# Fitting a nanobody to a putative pterin-4-alpha-carbinolamine dehydratase

The site in question is a patchwork of loops and helices where acidic, polar and greasy side chains lie close together. Covering greasy surface tends to pay, but covering a charged group strips away its water at a cost. A binder has to balance the two within one footprint.

The target is a putative pterin-4-alpha-carbinolamine dehydratase: MPVEPLSQKEIEDRLAELPGWSLDGDRISRSYRLGSHFAAAAMVVHIAQVQEELDHHSDLTLSYHTVSLTVNTHSVGGAVTELDFALARRVEDLAPGHGAS

The starting binder is a nanobody: ELQLVESGGGLVQAGGSLTVSCAASGFTFSDYTMGWSRQAPGKERELVAGIYRIGLTYYADTVKGRFTISRDNAKNTLYLQMNSLKPEDTAMYYCARKRPGGDFSQESLDYWGQGTQVTVSG

The two are predicted to dock like this:
Amino acid sequence: MPVEPLSQKEIEDRLAELPGWSLDGDRISRSYRLGSHFAAAAMVVHIAQVQEELDHHSDLTLSYHTVSLTVNTHSVGGAVTELDFALARRVEDLAPGHGAS
Amino acid sequence: ELQLVESGGGLVQAGGSLTVSCAASGFTFSDYTMGWSRQAPGKERELVAGIYRIGLTYYADTVKGRFTISRDNAKNTLYLQMNSLKPEDTAMYYCARKRPGGDFSQESLDYWGQGTQVTVSG
Repeated sequence: MPVEPLSQKEIEDRLAELPGWSLDGDRISRSYRLGSHFAAAAMVVHIAQVQEELDHHSDLTLSYHTVSLTVNTHSVGGAVTELDFALARRVEDLAPGHGAS
Repeated sequence: ELQLVESGGGLVQAGGSLTVSCAASGFTFSDYTMGWSRQAPGKERELVAGIYRIGLTYYADTVKGRFTISRDNAKNTLYLQMNSLKPEDTAMYYCARKRPGGDFSQESLDYWGQGTQVTVSG
């Protein structure tokens, strides 16, 4: 499947399956709250591993008990693609194991 | 030692087809995003096709719909099928490995092969 910009409708359809994620301009993003700073740091490490497996990286921020991600695909001119949703789905799958909300 | 060895280049008439391949060794091929760059006479190298570890593909606008990148991880081999070739596709074609992290661009490539020449006449 080629990595190309998704249409507005395609983005909306995918976000409908990812409550908590939102579109902000040309990027998708979400924040997670953890039970402690240490738990948040552990989640960041797990997300980093996933990003390396995908070879796709977000703007990933650790602040106190919060982990935030913002991502798009620069290689297609700065737009949201299936690669961004691949990352979002993987983070959603791993988040419950860290106790994230 | 890390090696990328391209083969399959040659002379072909405009409108024709050609497949180039790249044998990789010295690293775990399946762990890397891979690509094909090309350099035409008097021009800079440009990334024309890429394939991520998970199988998603990238193509430069100049080759979309004509070129198909693929990989065989069991054989450590990268392929570029080139159809509907044009004289402006004449270039040295390089197999390349992407450095993990960051965006996929010509600047993100950390190793190249020696290249294989593709010449399109007519």

Residues are numbered sequentially along each chain, without an antibody numbering scheme. Each candidate is built on the best design so far, called the parent, and compared with it. All structures and outcomes are computed predictions, and none has been confirmed by experiment.

## Leucine in place of Thr57, serine in place of Asp103

The starting nanobody has no reliable placement on the target, so its residues have no contacts to report. This candidate alters its second and third binding loops, with leucine in place of Thr57 in CDR2 and serine in place of Asp103 in CDR3. It ranks lower. Its placement is also uncertain, and neither substitution can be singled out.

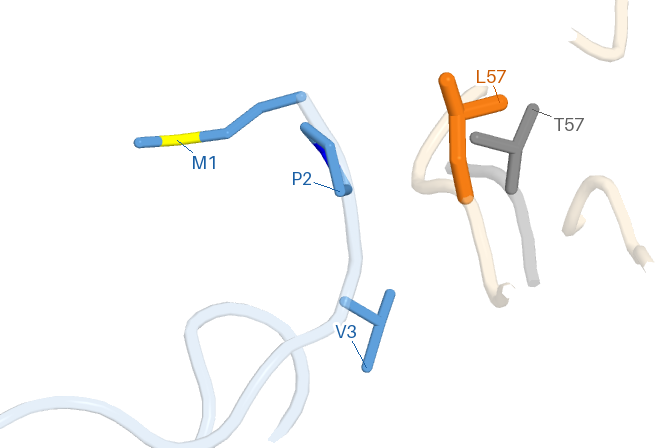
Leucine (orange) in place of binder Thr57 (gray), with target Met1, Pro2 and Val3 (blue). Here and below, any dashes link polar atoms that lie close in one sampled model; the description keeps to bonds found in a majority of the models.

## Isoleucine in place of Thr57

Isoleucine in place of the binder's Thr57 keeps the branched shape but removes the hydroxyl. Computed binding goes down. With neither design convincingly docked, contacts cannot say why.

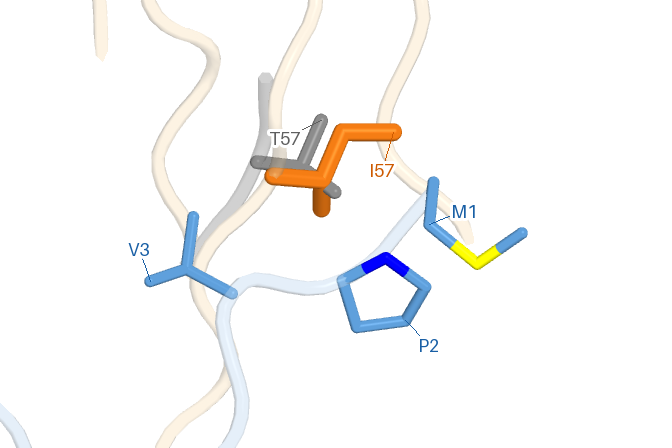
Isoleucine in place of Thr57, with target Met1, Pro2 and Val3.

## Tyrosine in place of Arg53

In CDR2, tyrosine in place of Arg53 trades a positive charge for an aromatic ring. The result is a poorer predicted binder, still without a settled position to interpret.

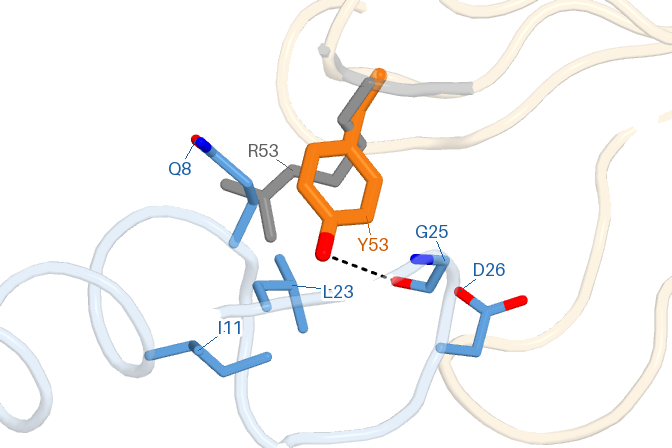
Tyrosine in place of Arg53, with the old binder overlaid on the new pose and target Gln8, Ile11, Leu23, Gly25 and Asp26 drawn.

## Lysine in place of Thr33

Lysine in place of Thr33 brings a long, positively charged side chain to CDR1. The candidate ranks lower, and its uncertain placement offers no explanation. The starting design remains the parent.

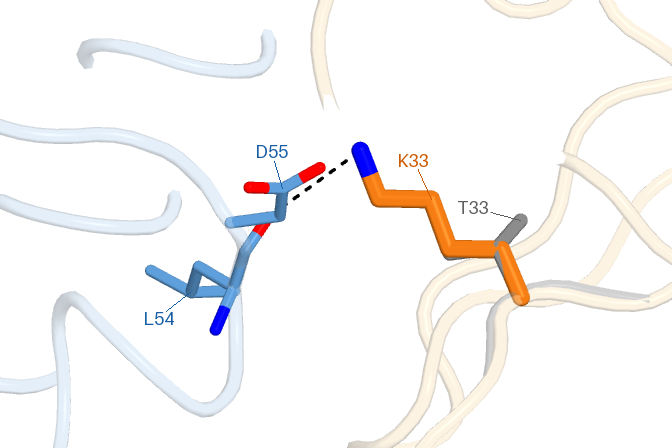
Lysine in place of Thr33, with the old binder overlaid on the new pose and target Leu54 and Asp55 drawn.

## Phenylalanine in place of Leu56

Phenylalanine in place of Leu56 keeps this CDR2 position hydrophobic while making it larger and flatter. Computed binding goes up sharply, and this candidate becomes the parent.

The nanobody now has a well-defined position, with the ring resting against target Met1, Val3, Glu82, Leu83 and Ala86. It spans the target's N-terminal segment and a helix, probably anchoring the complex by burying nonpolar surface on both.

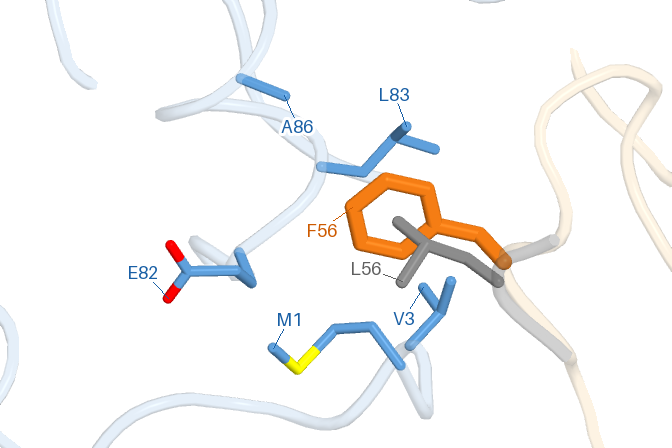
Phenylalanine in place of Leu56, with target Met1, Val3, Glu82, Leu83 and Ala86.

## Tyrosine in place of Lys98, tryptophan in place of Gly101

In the parent's CDR3, Lys98 forms a salt bridge with target Asp55, and the backbone of Gly101 hydrogen bonds to the same residue. With tyrosine and tryptophan in their respective places, the candidate ranks far lower.

The binding arrangement becomes uncertain. Removing the aspartate's charge partner is a plausible cause, as is crowding by the tryptophan, and the two cannot be separated here.

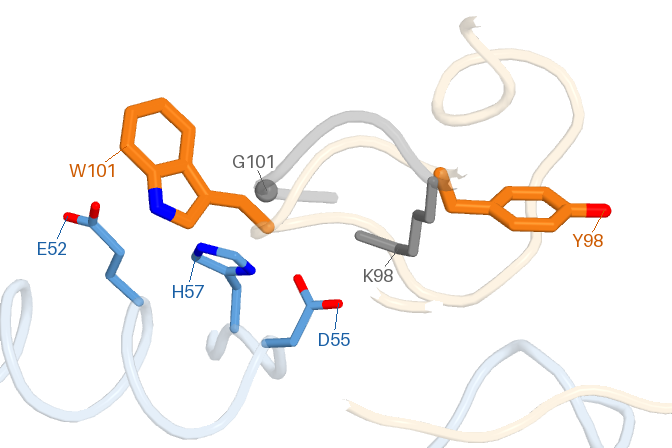
Tyrosine in place of Lys98 and tryptophan in place of Gly101, with target Glu52, Asp55 and His57.

## Histidine in place of Tyr52

Tyr52 of CDR2 lies against target Asp55 and Leu83. Histidine in its place makes a much poorer predicted binder that no longer docks reliably. The smaller, more polar ring probably covers the target's leucine less well.

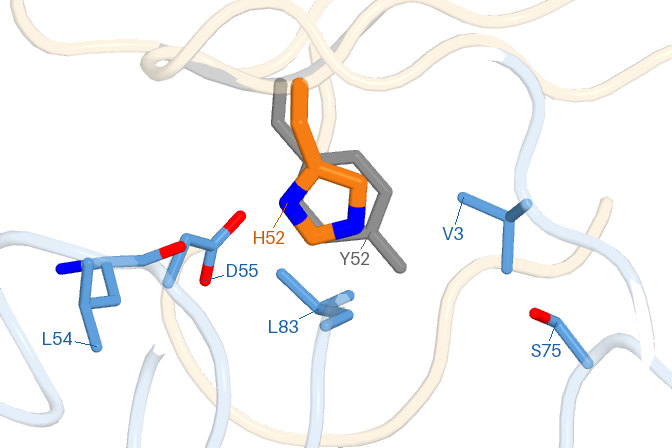
Histidine in place of Tyr52, with target Val3, Leu54, Asp55, Ser75 and Leu83.

## Arginine in place of Thr33

The parent's Thr33 hydrogen bonds to target Asp55, and arginine in its place could in principle form a salt bridge. Computed binding goes down steeply, leaving no dependable contacts.

Lysine also ranks lower here, on the earlier parent. Both results suggest that a short side chain suits this position better than a long cation, despite the nearby acid.

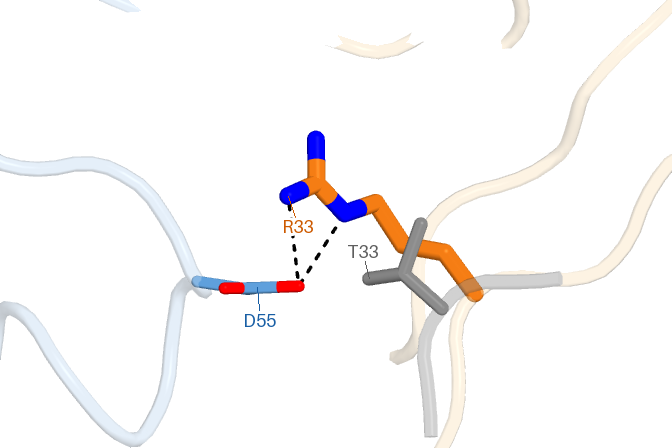
Arginine in place of Thr33, with target Asp55.

## Glycine in place of Phe56, alanine in place of Thr57

Glycine in place of binder Phe56 removes the ring between the target's N-terminus and helix. Alanine in place of Thr57 trims a residue whose backbone pairs with that of target Met1 and Val3. The candidate ranks far lower and loses its defined placement.

Alanine can still make backbone hydrogen bonds, so the missing ring is a natural suspect, but this pair does not isolate it.

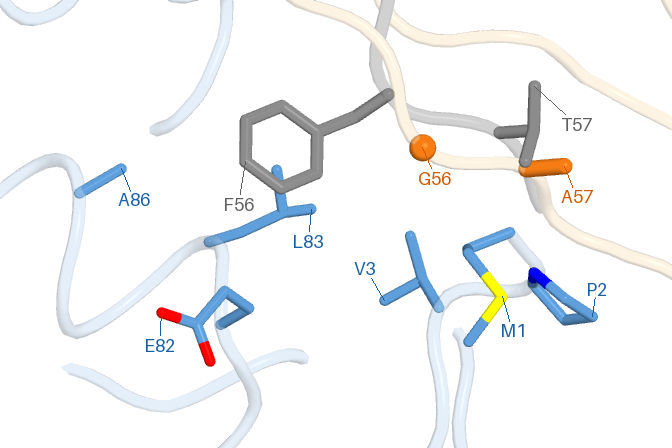
Glycine in place of Phe56 and alanine in place of Thr57, with target Met1, Pro2, Val3, Glu82, Leu83 and Ala86.

## Valine in place of Ile54

Ile54 in CDR2 leans on target Leu54, and valine in its place is one carbon smaller. Computed binding is essentially unchanged. Valine reaches the same leucine, suggesting that the extra carbon adds little. The parent keeps isoleucine.

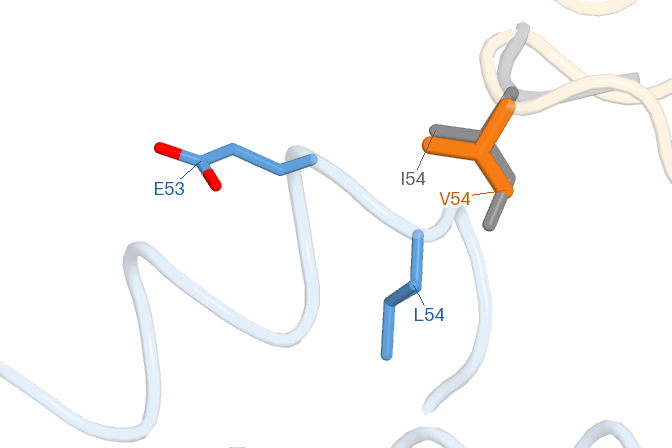
Valine in place of Ile54, with target Glu53 and Leu54.

## Proline in place of Phe56

Proline in place of binder Phe56 offers a small, rigid ring to the patch around target Val3 and Leu83. This is a far poorer predicted binder, with no trustworthy docking. Proline probably cannot span the patch, and it may also distort the neighboring backbone pairing.

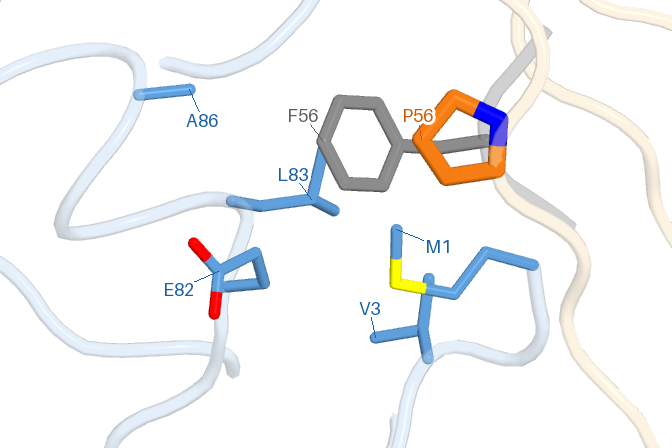
Proline in place of Phe56, with target Met1, Val3, Glu82, Leu83 and Ala86.

## Isoleucine in place of Gly101, leucine in place of Phe104

In CDR3, Gly101 hydrogen bonds through its backbone to target Asp55, while Phe104 only grazes target Ser75. With isoleucine and leucine in their respective places, computed binding goes up greatly. Both substitutions join Phe56 in the new parent.

Ile101 gives up that hydrogen bond and just brushes target Asp55 and His57, while Leu104 makes a backbone hydrogen bond to Ser75. The binder's unchanged Asp103 gains hydrogen bonds to target His56 and the backbone of His74, and its Arg53 loses one to the backbone of target Glu52. The benefit may come from CDR3 settling differently, though neither substitution can take sole credit.

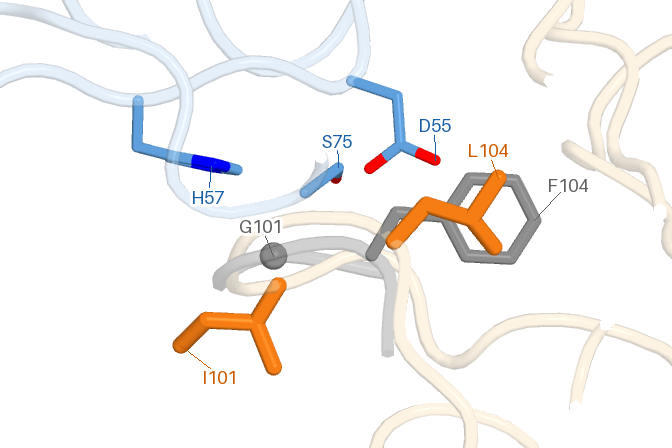
Isoleucine in place of Gly101 and leucine in place of Phe104, with target Asp55, His57 and Ser75.

## Leucine in place of Thr57, glutamine in place of Leu104

Both of these binder residues hydrogen bond through their backbones, Thr57 to target Met1 and Val3, and Leu104 to target Ser75. With leucine at 57 and glutamine at 104, the candidate ranks far lower and its placement becomes doubtful. Either side chain might disturb the loop shape that those bonds need.

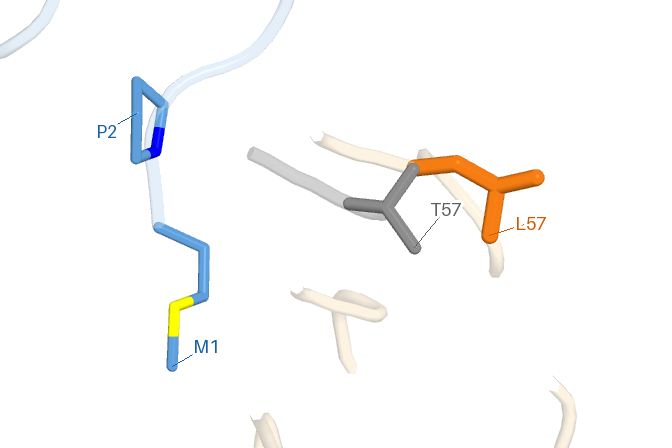
Leucine in place of Thr57, with target Met1 and Pro2.

## Leucine in place of Phe56

Leucine in place of binder Phe56 restores the starting residue where the ring meets target Met1, Val3, Glu82, Leu83 and Ala86. Computed binding goes down substantially.

The nanobody stays docked, and leucine still touches Met1, Val3 and Leu83, but it misses Glu82 and Ala86. A new contact between binder Lys64 and target Glu4 does not compensate. The ring's broader reach along the helix appears to matter even with the revised CDR3.

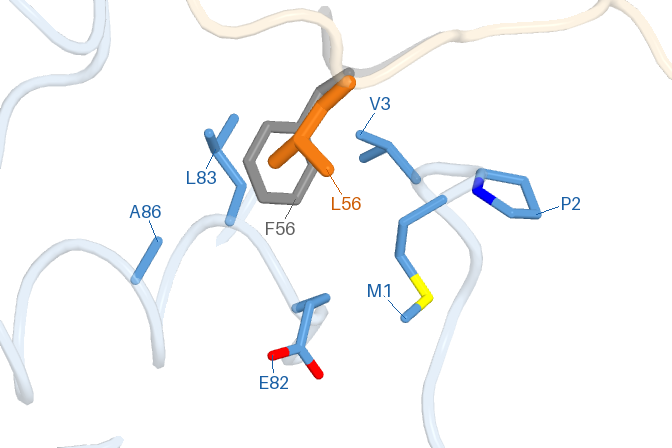
Leucine in place of Phe56, with target Met1, Pro2, Val3, Glu82, Leu83 and Ala86.

## Serine in place of Leu104

Serine in place of binder Leu104 puts a small polar side chain on the backbone that bonds to target Ser75. The candidate is a much poorer predicted binder and has no clear position on the target.

A backbone bond alone does not explain this. A nonpolar side chain may help hold CDR3 in shape, which would also fit the glutamine candidate, though the earlier phenylalanine hints that shape could count too.

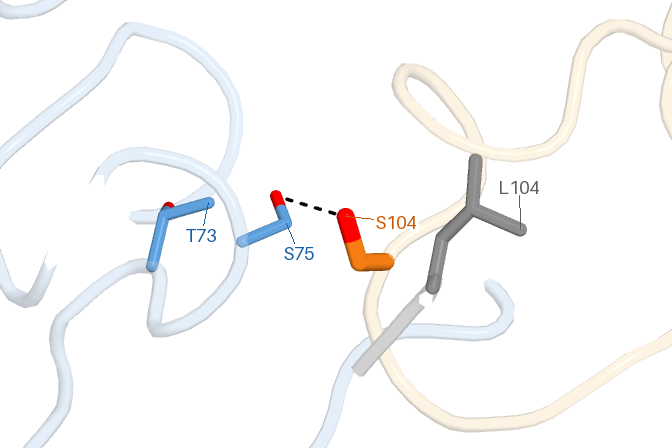
Serine in place of Leu104, with target Thr73 and Ser75.

## Lysine in place of Arg99, arginine in place of Asp103

In CDR3, Arg99 makes only glancing contact with target Asp55, whereas Asp103 hydrogen bonds to target His56 and His74 and nestles against the latter. Lysine at 99 preserves a charge, and arginine at 103 reverses one. The candidate ranks far lower, without a reliable interface. Disrupting the histidine bonds is a plausible reason, although the lysine may contribute.

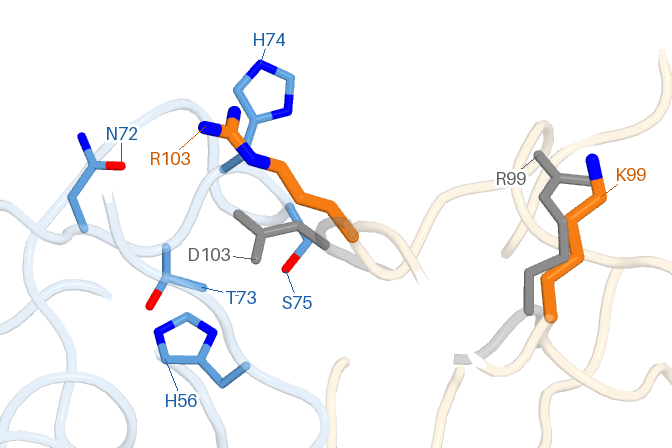
Lysine in place of Arg99 and arginine in place of Asp103, with target His56, Asn72, Thr73, His74 and Ser75.

## The design with Phe56, Ile101 and Leu104

The best design overall carries phenylalanine in place of Leu56, isoleucine in place of Gly101 and leucine in place of Phe104. It ranks far higher than the start, and its interface is predicted with confidence.

Its sequence is: ELQLVESGGGLVQAGGSLTVSCAASGFTFSDYTMGWSRQAPGKERELVAGIYRIGFTYYADTVKGRFTISRDNAKNTLYLQMNSLKPEDTAMYYCARKRPIGDLSQESLDYWGQGTQVTVSG

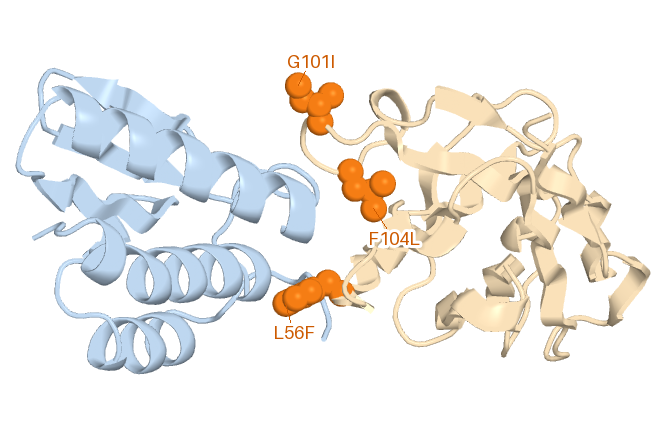
The final complex, with the target pale blue, the binder pale orange and the side chains that differ from the start as orange spheres.

## What this target wants from a binder

In CDR2, the predictions favor a broad aromatic side chain at 56, covering target Met1 and Val3 and the helix around Leu83. They also favor tyrosine at 52 and threonine at 57, whose backbone pairs with the target's N-terminus. Position 54 accepts isoleucine or valine against target Leu54. Binder Arg53 rests on target Glu53, and the untested Tyr58 on target Ser75 and Val76.

On the polar side, the favored design meets target Asp55 with a short hydrogen-bonding residue at 33 and a lysine at 98. Its Asp103 engages target His56 and His74, apparently helped by the aliphatic pair Ile101 and Leu104.

The predictions disfavor smaller residues at binder position 56, histidine at 52, long cations at 33, larger aliphatic residues at 57 and serine at 104. Removing the charge at 98 or reversing it at 103 also looks risky, though that evidence comes only from paired substitutions.